A binder for this site on a Paenibacillus leucine-rich repeat protein has to satisfy several kinds of chemistry at once. Exposed methionines and aromatic rings offer greasy surface to bury, but they sit among arginines, acidic side chains and loop backbone, all of which need polar partners when water is pushed away.

The starting design is a 67-residue minibinder with two helices. Every structure and binding outcome here comes from computed models of the complex, not from measurement.

Target sequence: MRIIPFHTAPTGDAYRSLIDELIDKTARFFLVDRRQGGGDTPVEVARVFERLKPYLIERCTTEEMMMRTRAFYTEGIYYIYECTPASGQILKEEADGFLDWLYPSLPEDLCFLNEDGSDYLFTEAHEDGCGMRITEQEARDLMKRIPGLMFVMERFPS

Starting binder sequence: HRIDLSKEQLKQAFKLYREARRRLFKIQKAAFDGEDTGLSPEQYEVLIEQAEKVVRELEDIIDRAKQ

A model of the two together, with the target as the first chain:
Amino acid sequence: MRIIPFHTAPTGDAYRSLIDELIDKTARFFLVDRRQGGGDTPVEVARVFERLKPYLIERCTTEEMMMRTRAFYTEGIYYIYECTPASGQILKEEADGFLDWLYPSLPEDLCFLNEDGSDYLFTEAHEDGCGMRITEQEARDLMKRIPGLMFVMERFPS
Amino acid sequence: HRIDLSKEQLKQAFKLYREARRRLFKIQKAAFDGEDTGLSPEQYEVLIEQAEKVVRELEDIIDRAKQ
């Protein structure tokens, strides 16, 4: 199991197809409200959280997430959601790519979690980063099923 | 197995982890794109392995601090 970056974060049809795979393969995803506890949530961010509310499992502070995951350190309120076809459809409708999840236009740093709380797919929207914790074989299989995915896999064997 | 870190030390460990992961990705993409940096493929392999080791060490520190 390695951390394999995308050369370019998926957009369009590739984004939507990968959301379907992630929803099928994982139980939870999160989005971050970066208001840092002090300000009002932007209107468009609040609207997205309202659409996702039926799937909300819990809200966590940054400190709570630091104890439960290795995903990211970004200050904010983490909204953890159940992966379902319906919540996945909302993710596909609200954005055209993984890096679109950028505060204050949208909630930030979409991340799909493994059962142990490690990141399966993560984004760093401010840093143009997107990648997955998967095997090289899984990455090859995904690229065969989803045209437009490009993993960076020219690495020495480990 | 457990490492005692203060909240500030744990925050710092996460910052270093994210920076290490971003550095790893930059090196991997440069090698993939075949950028003319004067580095051989073998030199890229060494840099990638070293950067991966740093990422794994930081993941281990973070995991031990949470046990």

Each candidate mutates the baseline, meaning the best design so far, and is compared with it. Mutations always refer to the binder.

The first candidate is K7V, early in helix 1, where the lysine forms a salt bridge with the target's E63. The mutation is predicted to have a neutral influence on binding, and the baseline stays. Valine only grazes the target's E63 and M66, and the binder's I48 loses contact with target F156. The salt bridge seems dispensable, as exposed ion pairs often are.

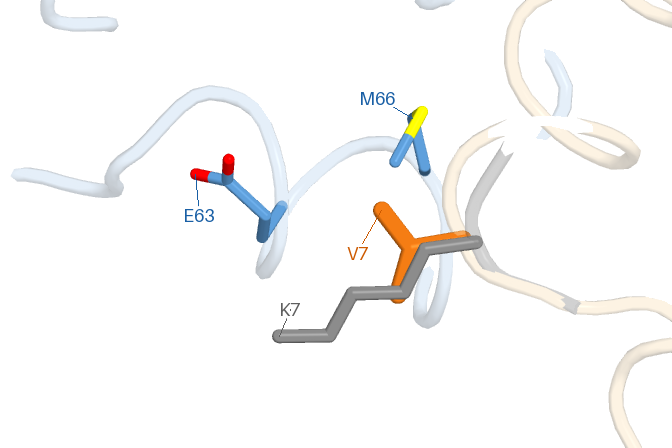
K7V, with the old side chain in gray, the new one in orange, and the target's E63 and M66 in blue. Each close-up shows one of several predicted models, with close polar atoms joined by dashes; the discussion ignores those that don't recur across predictions.

R18H replaces a helix 1 arginine that lies against the target's Y73 and hydrogen-bonds to its backbone. The variant is predicted to bind about as tightly as the baseline and is not kept. Histidine touches target F72 and Y73 and bonds to the F72 backbone instead, plausibly an even trade.

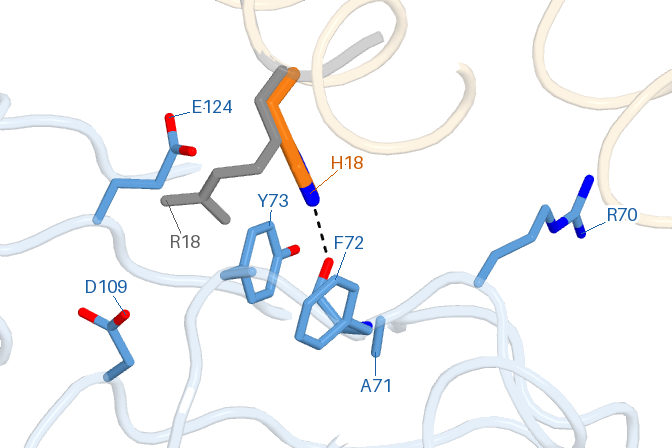
R18H beside the target's R70, A71, F72 and Y73.

F14I/R18Y/R22K changes successive turns of helix 1. F14 rests on the target's M66 and R70, R18 holds its Y73, and R22 pairs with its E124 while touching E127. With these mutations, binding is likely to be far poorer. I14 loses target R70, K22 loses the E124 salt bridge, and Y18 shifts to target A71 and F72. The binder's L10 also leaves target M66. These losses may add up, but no single mutation can be blamed.

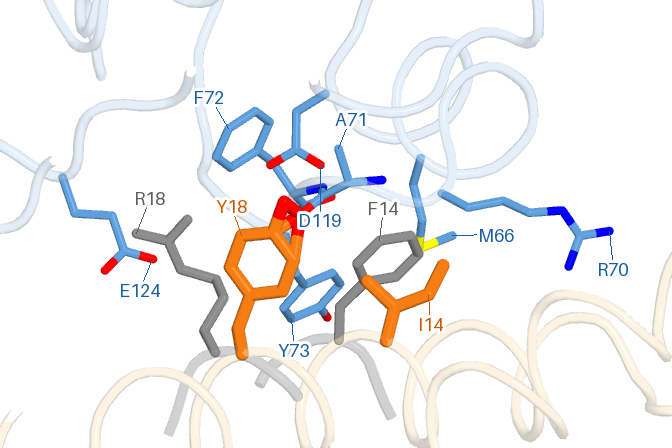
R18Y and F14I with target residues including M66, R70, A71, F72 and Y73.

Next comes R21V/Q28I/I48S. On helix 1, R21 lies across the target's I3 and F122 and pairs with its D119, while Q28 touches its P5. On helix 2, I48 meets target F156. Together the mutations are predicted to strongly disfavor binding, and the model finds no reliable placement for the binder. One suspect is the loss of R21, since valine has neither its reach nor its charge.

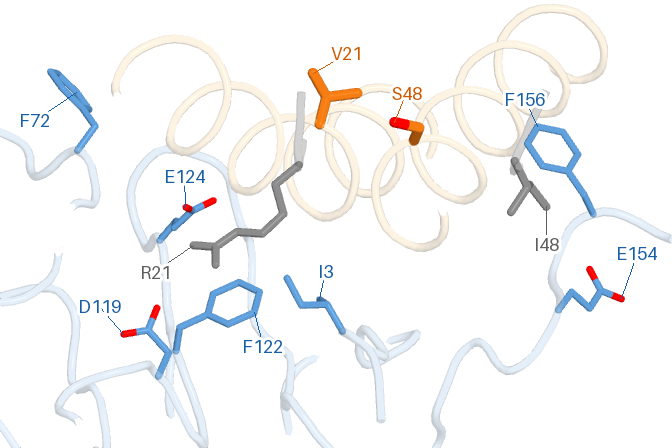
R21V and I48S with target residues including I3, D119, F122 and F156.

K15D/F32R/E49D alters F32, whose ring sits against the target's H7, M150 and V152 late in helix 1, along with two residues lacking steady target contacts. This variant is predicted to bind less tightly than the baseline. R32 keeps the same neighbors, and D49 gains a salt bridge to target R155, so the contacts alone do not explain the drop. A charged group may be a poor substitute for a ring beside methionine and valine.

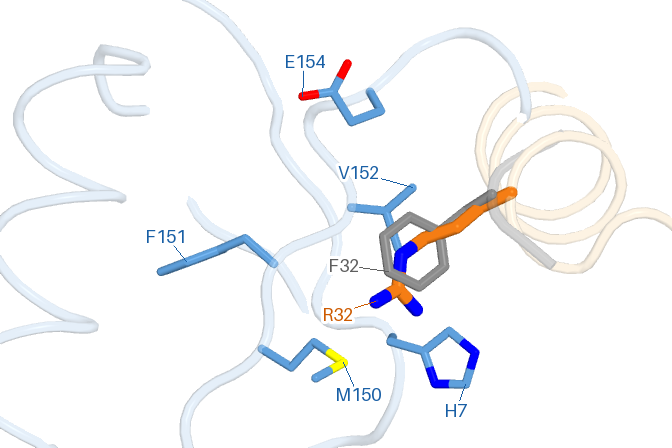
F32R among the target's H7, M150, F151, V152 and E154.

F25M changes a helix 1 ring that covers the target's I3, P5 and F122. If this mutation is made, binding is likely to be better, and the variant becomes the baseline. Methionine covers the same patch while its neighbors gain contacts: R21 pairs with target E124, L24 reaches target I3, and Q28 hydrogen-bonds to the I3 backbone. A flexible hydrophobic chain may let the helix settle more snugly than a rigid ring does.

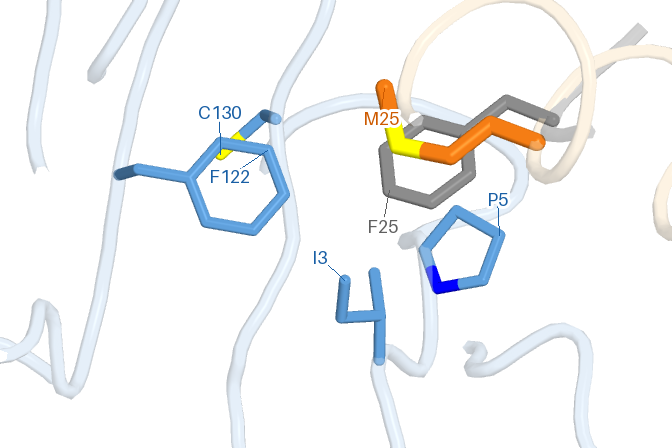
F25M with the target's I3, P5, F122 and C130.

K11I replaces a helix 1 lysine that leans on the target's M66. Its predicted influence on binding is neutral, so lysine stays. Isoleucine keeps M66 and adds target Y73, which the binder's F14 and K15 now touch too. Extra contacts do not necessarily bring a predicted gain.

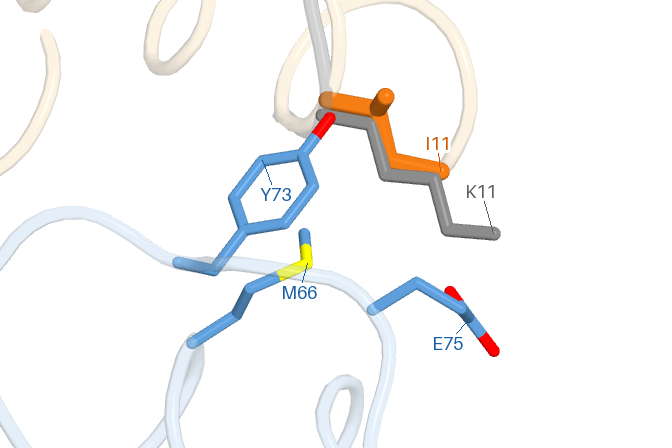
K11I near the target's M66, Y73 and E75.

M25K/E42S/Y44I changes the methionine over the target's I3, P5 and F122, plus two helix 2 residues: E42, with no steady contact, and Y44, which touches target F156. The variant is predicted to bind far less tightly than the baseline, and no dependable bound arrangement emerges. Putting a lysine charge on the hydrophobic patch is a likely cause, though the other mutations may contribute.

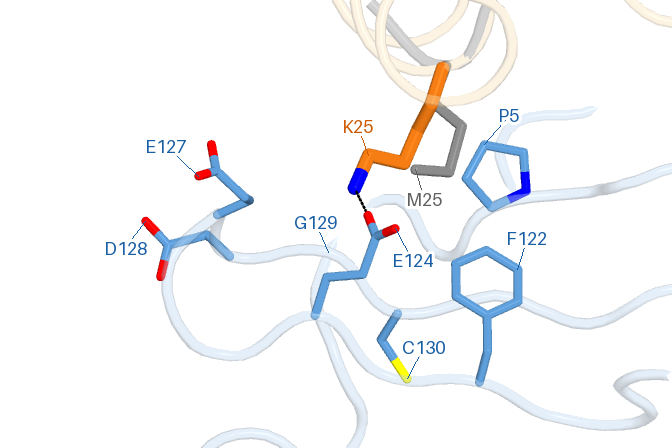
M25K with target residues including P5, F122, E124 and G129.

F14H/E45R/K66L spans both helices. F14 contacts the target's M66, T69, R70 and F72, and E45 touches its F156. The binder's K66 rests on target M67 and hydrogen-bonds to the backbone of target M66 and T69. With these mutations, binding is likely to be better, and all three enter the baseline.

H14 remains against target M66, R70 and F72 and adds a hydrogen bond to the M66 backbone, which phenylalanine's ring cannot make. L66 lies along target M67, R68 and T69, while R45 only brushes the target's tail. Elsewhere, the binder's L10 gains target M67 and its I62 gains R70, although Y17 loses a hydrogen bond to target R133. A polar ring and closer hydrophobic packing could both help.

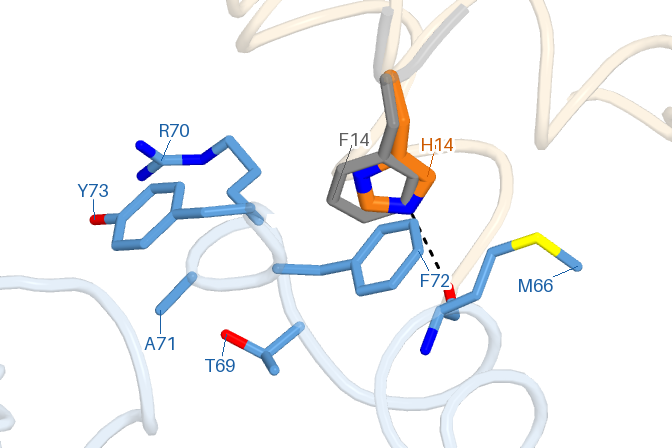
F14H beside the target's M66, T69, R70 and F72.

In L24R/A31V/E59K, L24 starts against the target's I3, A31 skims its R155 and F156, and E59 on helix 2 forms salt bridges with its R70 and R133. The set is predicted to strongly disfavor binding, leaving no trustworthy complex to inspect. Charge offers a reasonable explanation: K59 would face positive arginines, and R24 would bring a charge to a greasy contact.

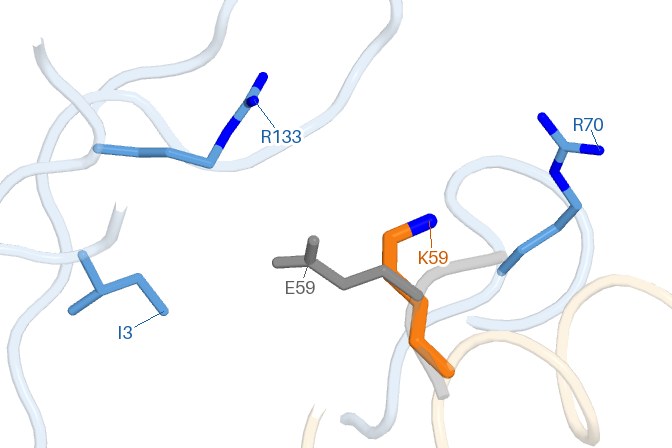
E59K with the target's I3, R70 and R133.

R45E restores the original glutamate where arginine lightly touches the target's F156, P157 and S158. The variant is predicted to bind about as tightly as the baseline, which keeps R45. Glutamate forms a salt bridge with target R155 to no clear benefit. This reversal suggests that the earlier gain comes from F14H, K66L or both.

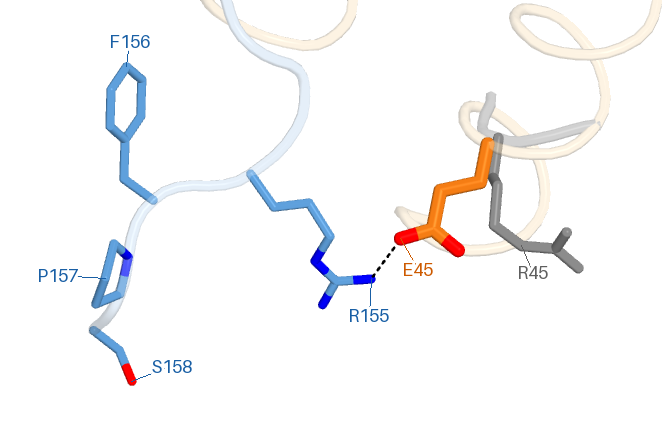
R45E near the target's R155, F156, P157 and S158.

R45H puts histidine at the same loose contact with the target's tail. Binding is likely to be comparable, and the baseline holds. Histidine hydrogen-bonds to target E154 and rests against E154 and F156. With arginine, glutamate and histidine faring alike, this position appears to matter little.

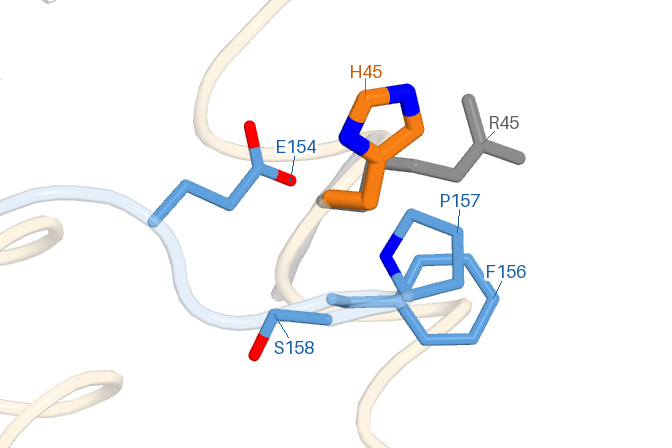
R45H near the target's E154, F156, P157 and S158.

E19Q/M25V/L66K combines a helix 1 position lacking steady contacts with two at the interface: M25 covers the target's I3, P5, F122 and G129, and L66 lines its M67, R68 and T69. The combination is predicted to disfavor binding. V25 retains only P5, K66 makes just glancing contact, and the binder's H14 loses target R70. Valine is probably too short to span the patch, but its effect cannot be separated from the loss of leucine.

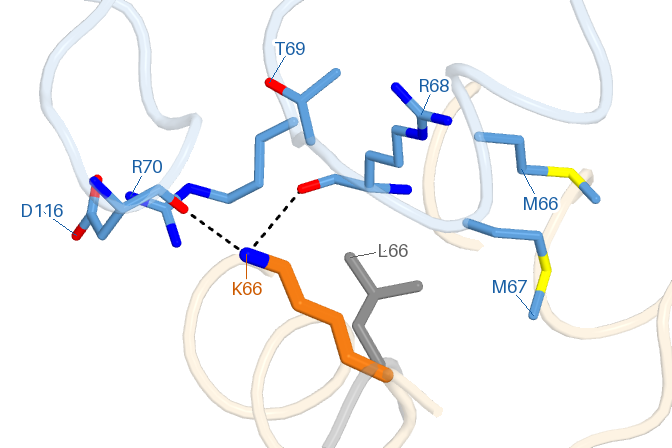
L66K with target residues including M67, R68, T69 and D116.

D33S changes an aspartate late in helix 1 that hydrogen-bonds to the target's H7. The variant is expected to bind about as tightly as the baseline and is not adopted. Serine makes no lasting target contact, suggesting that this peripheral bond contributes little.

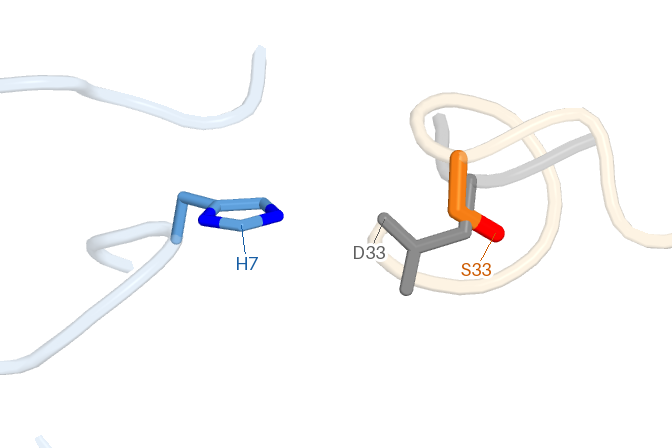
D33S and the target's H7.

R22N/F32N/E59Q introduces three neutral amides. R22 pairs with the target's E124, F32 contacts its H7, M150, V152 and R155, and E59 pairs with its R70 and R133. If these mutations are made, binding is likely to be poorer. N22 offers E124 a hydrogen bond in place of a salt bridge, and Q59 touches R70 without any charge pairing. N32 keeps V152 and a backbone hydrogen bond to R155 but loses H7 and M150. The binder's R18 picks up target E124, apparently too little to offset the lost charges and ring.

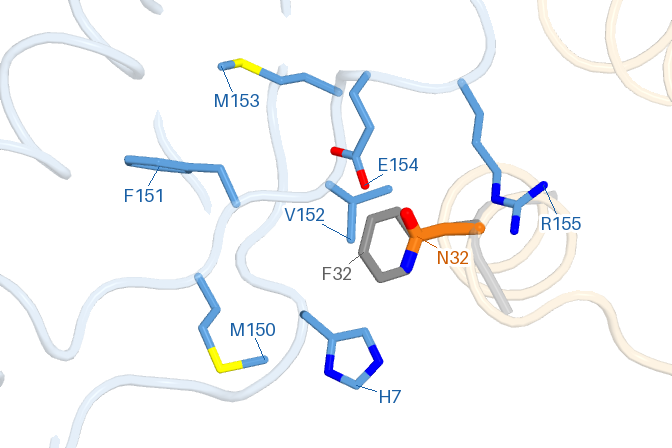
F32N with target residues including H7, M150, V152 and R155.

In K11R/D33T/P41Y, K11 starts against the target's M66 and paired with its E75, D33 bonds to its H7, and P41 on helix 2 grazes its F156. The predicted influence on binding is neutral, so none is carried forward. R11 keeps M66 without the salt bridge, T33 scarcely reaches H7, and Y41 settles against F156. Small gains and losses may cancel, or each may be unimportant.

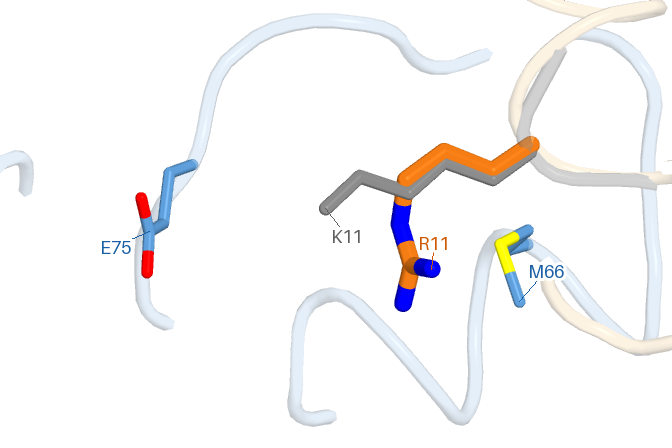
K11R beside the target's M66 and E75.

R18H returns on the current baseline, where the arginine touches the target's Y73 and bonds to the backbone of both F72 and Y73. Predicted binding is about as tight as before, and arginine stays. Histidine still touches Y73 and bonds to the backbone of target R70 and F72, so this loop seems to accept alternative hydrogen-bond patterns.

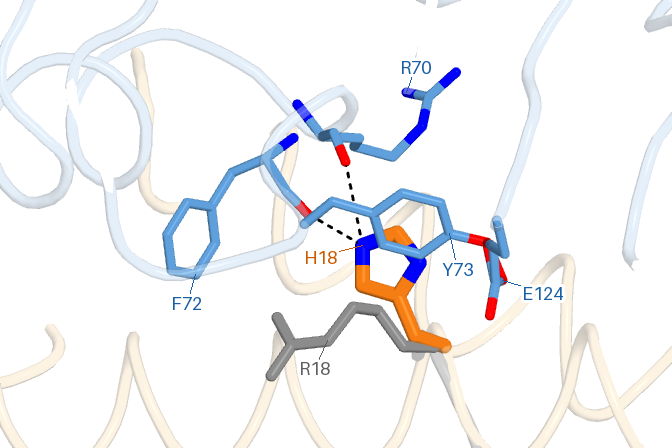
R18H with the target's R70, F72, Y73 and E124.

R18N swaps that same loop-binding arginine for a small amide. Binding is likely to be comparable, leaving the baseline unchanged. Asparagine gives up target Y73 but keeps the bond to the F72 backbone, which may be all this position needs.

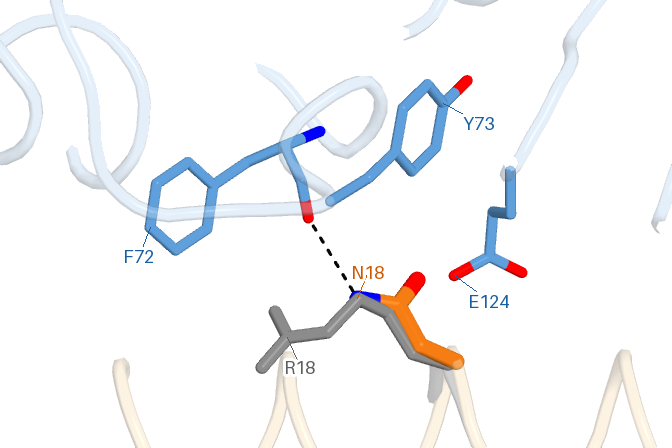
R18N with the target's F72, Y73 and E124.

The best design overall carries F14H/F25M/E45R/K66L. It is predicted to bind far better than the starting design, with a confidently modeled interface.

Final binder sequence: HRIDLSKEQLKQAHKLYREARRRLMKIQKAAFDGEDTGLSPEQYRVLIEQAEKVVRELEDIIDRALQ

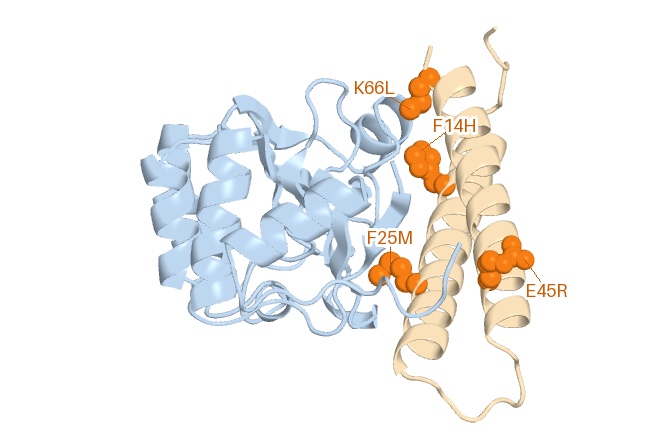
The whole final complex, with the target in pale blue, the binder in pale orange, and side chains that differ from the start as orange spheres.

The predictions favor a binder that lays helix 1 across the target's hydrophobic patch of I3, P5 and F122. The clearest preference is for a long, flexible, nonpolar side chain at binder position 25, where methionine gives the only improvement traced to a single mutation. R21, L24 and Q28 surround it with further packing and polar bonds. Around the target's M66 to F72 stretch, the favored combination is histidine at binder position 14 and leucine at 66.

Evidence from combined mutations also favors keeping an aromatic ring at binder position 32, arginines at 21 and 22 facing the target's D119 and E124, and an acid at 59 facing its R70 and R133. Binder position 18 accepts arginine, histidine or asparagine as a partner for the loop backbone, while 7, 11, 33 and 45 tolerate the substitutions tried. The models argue against combinations that put charge on the hydrophobic contacts, shorten the side chains covering them, or remove the central salt bridges.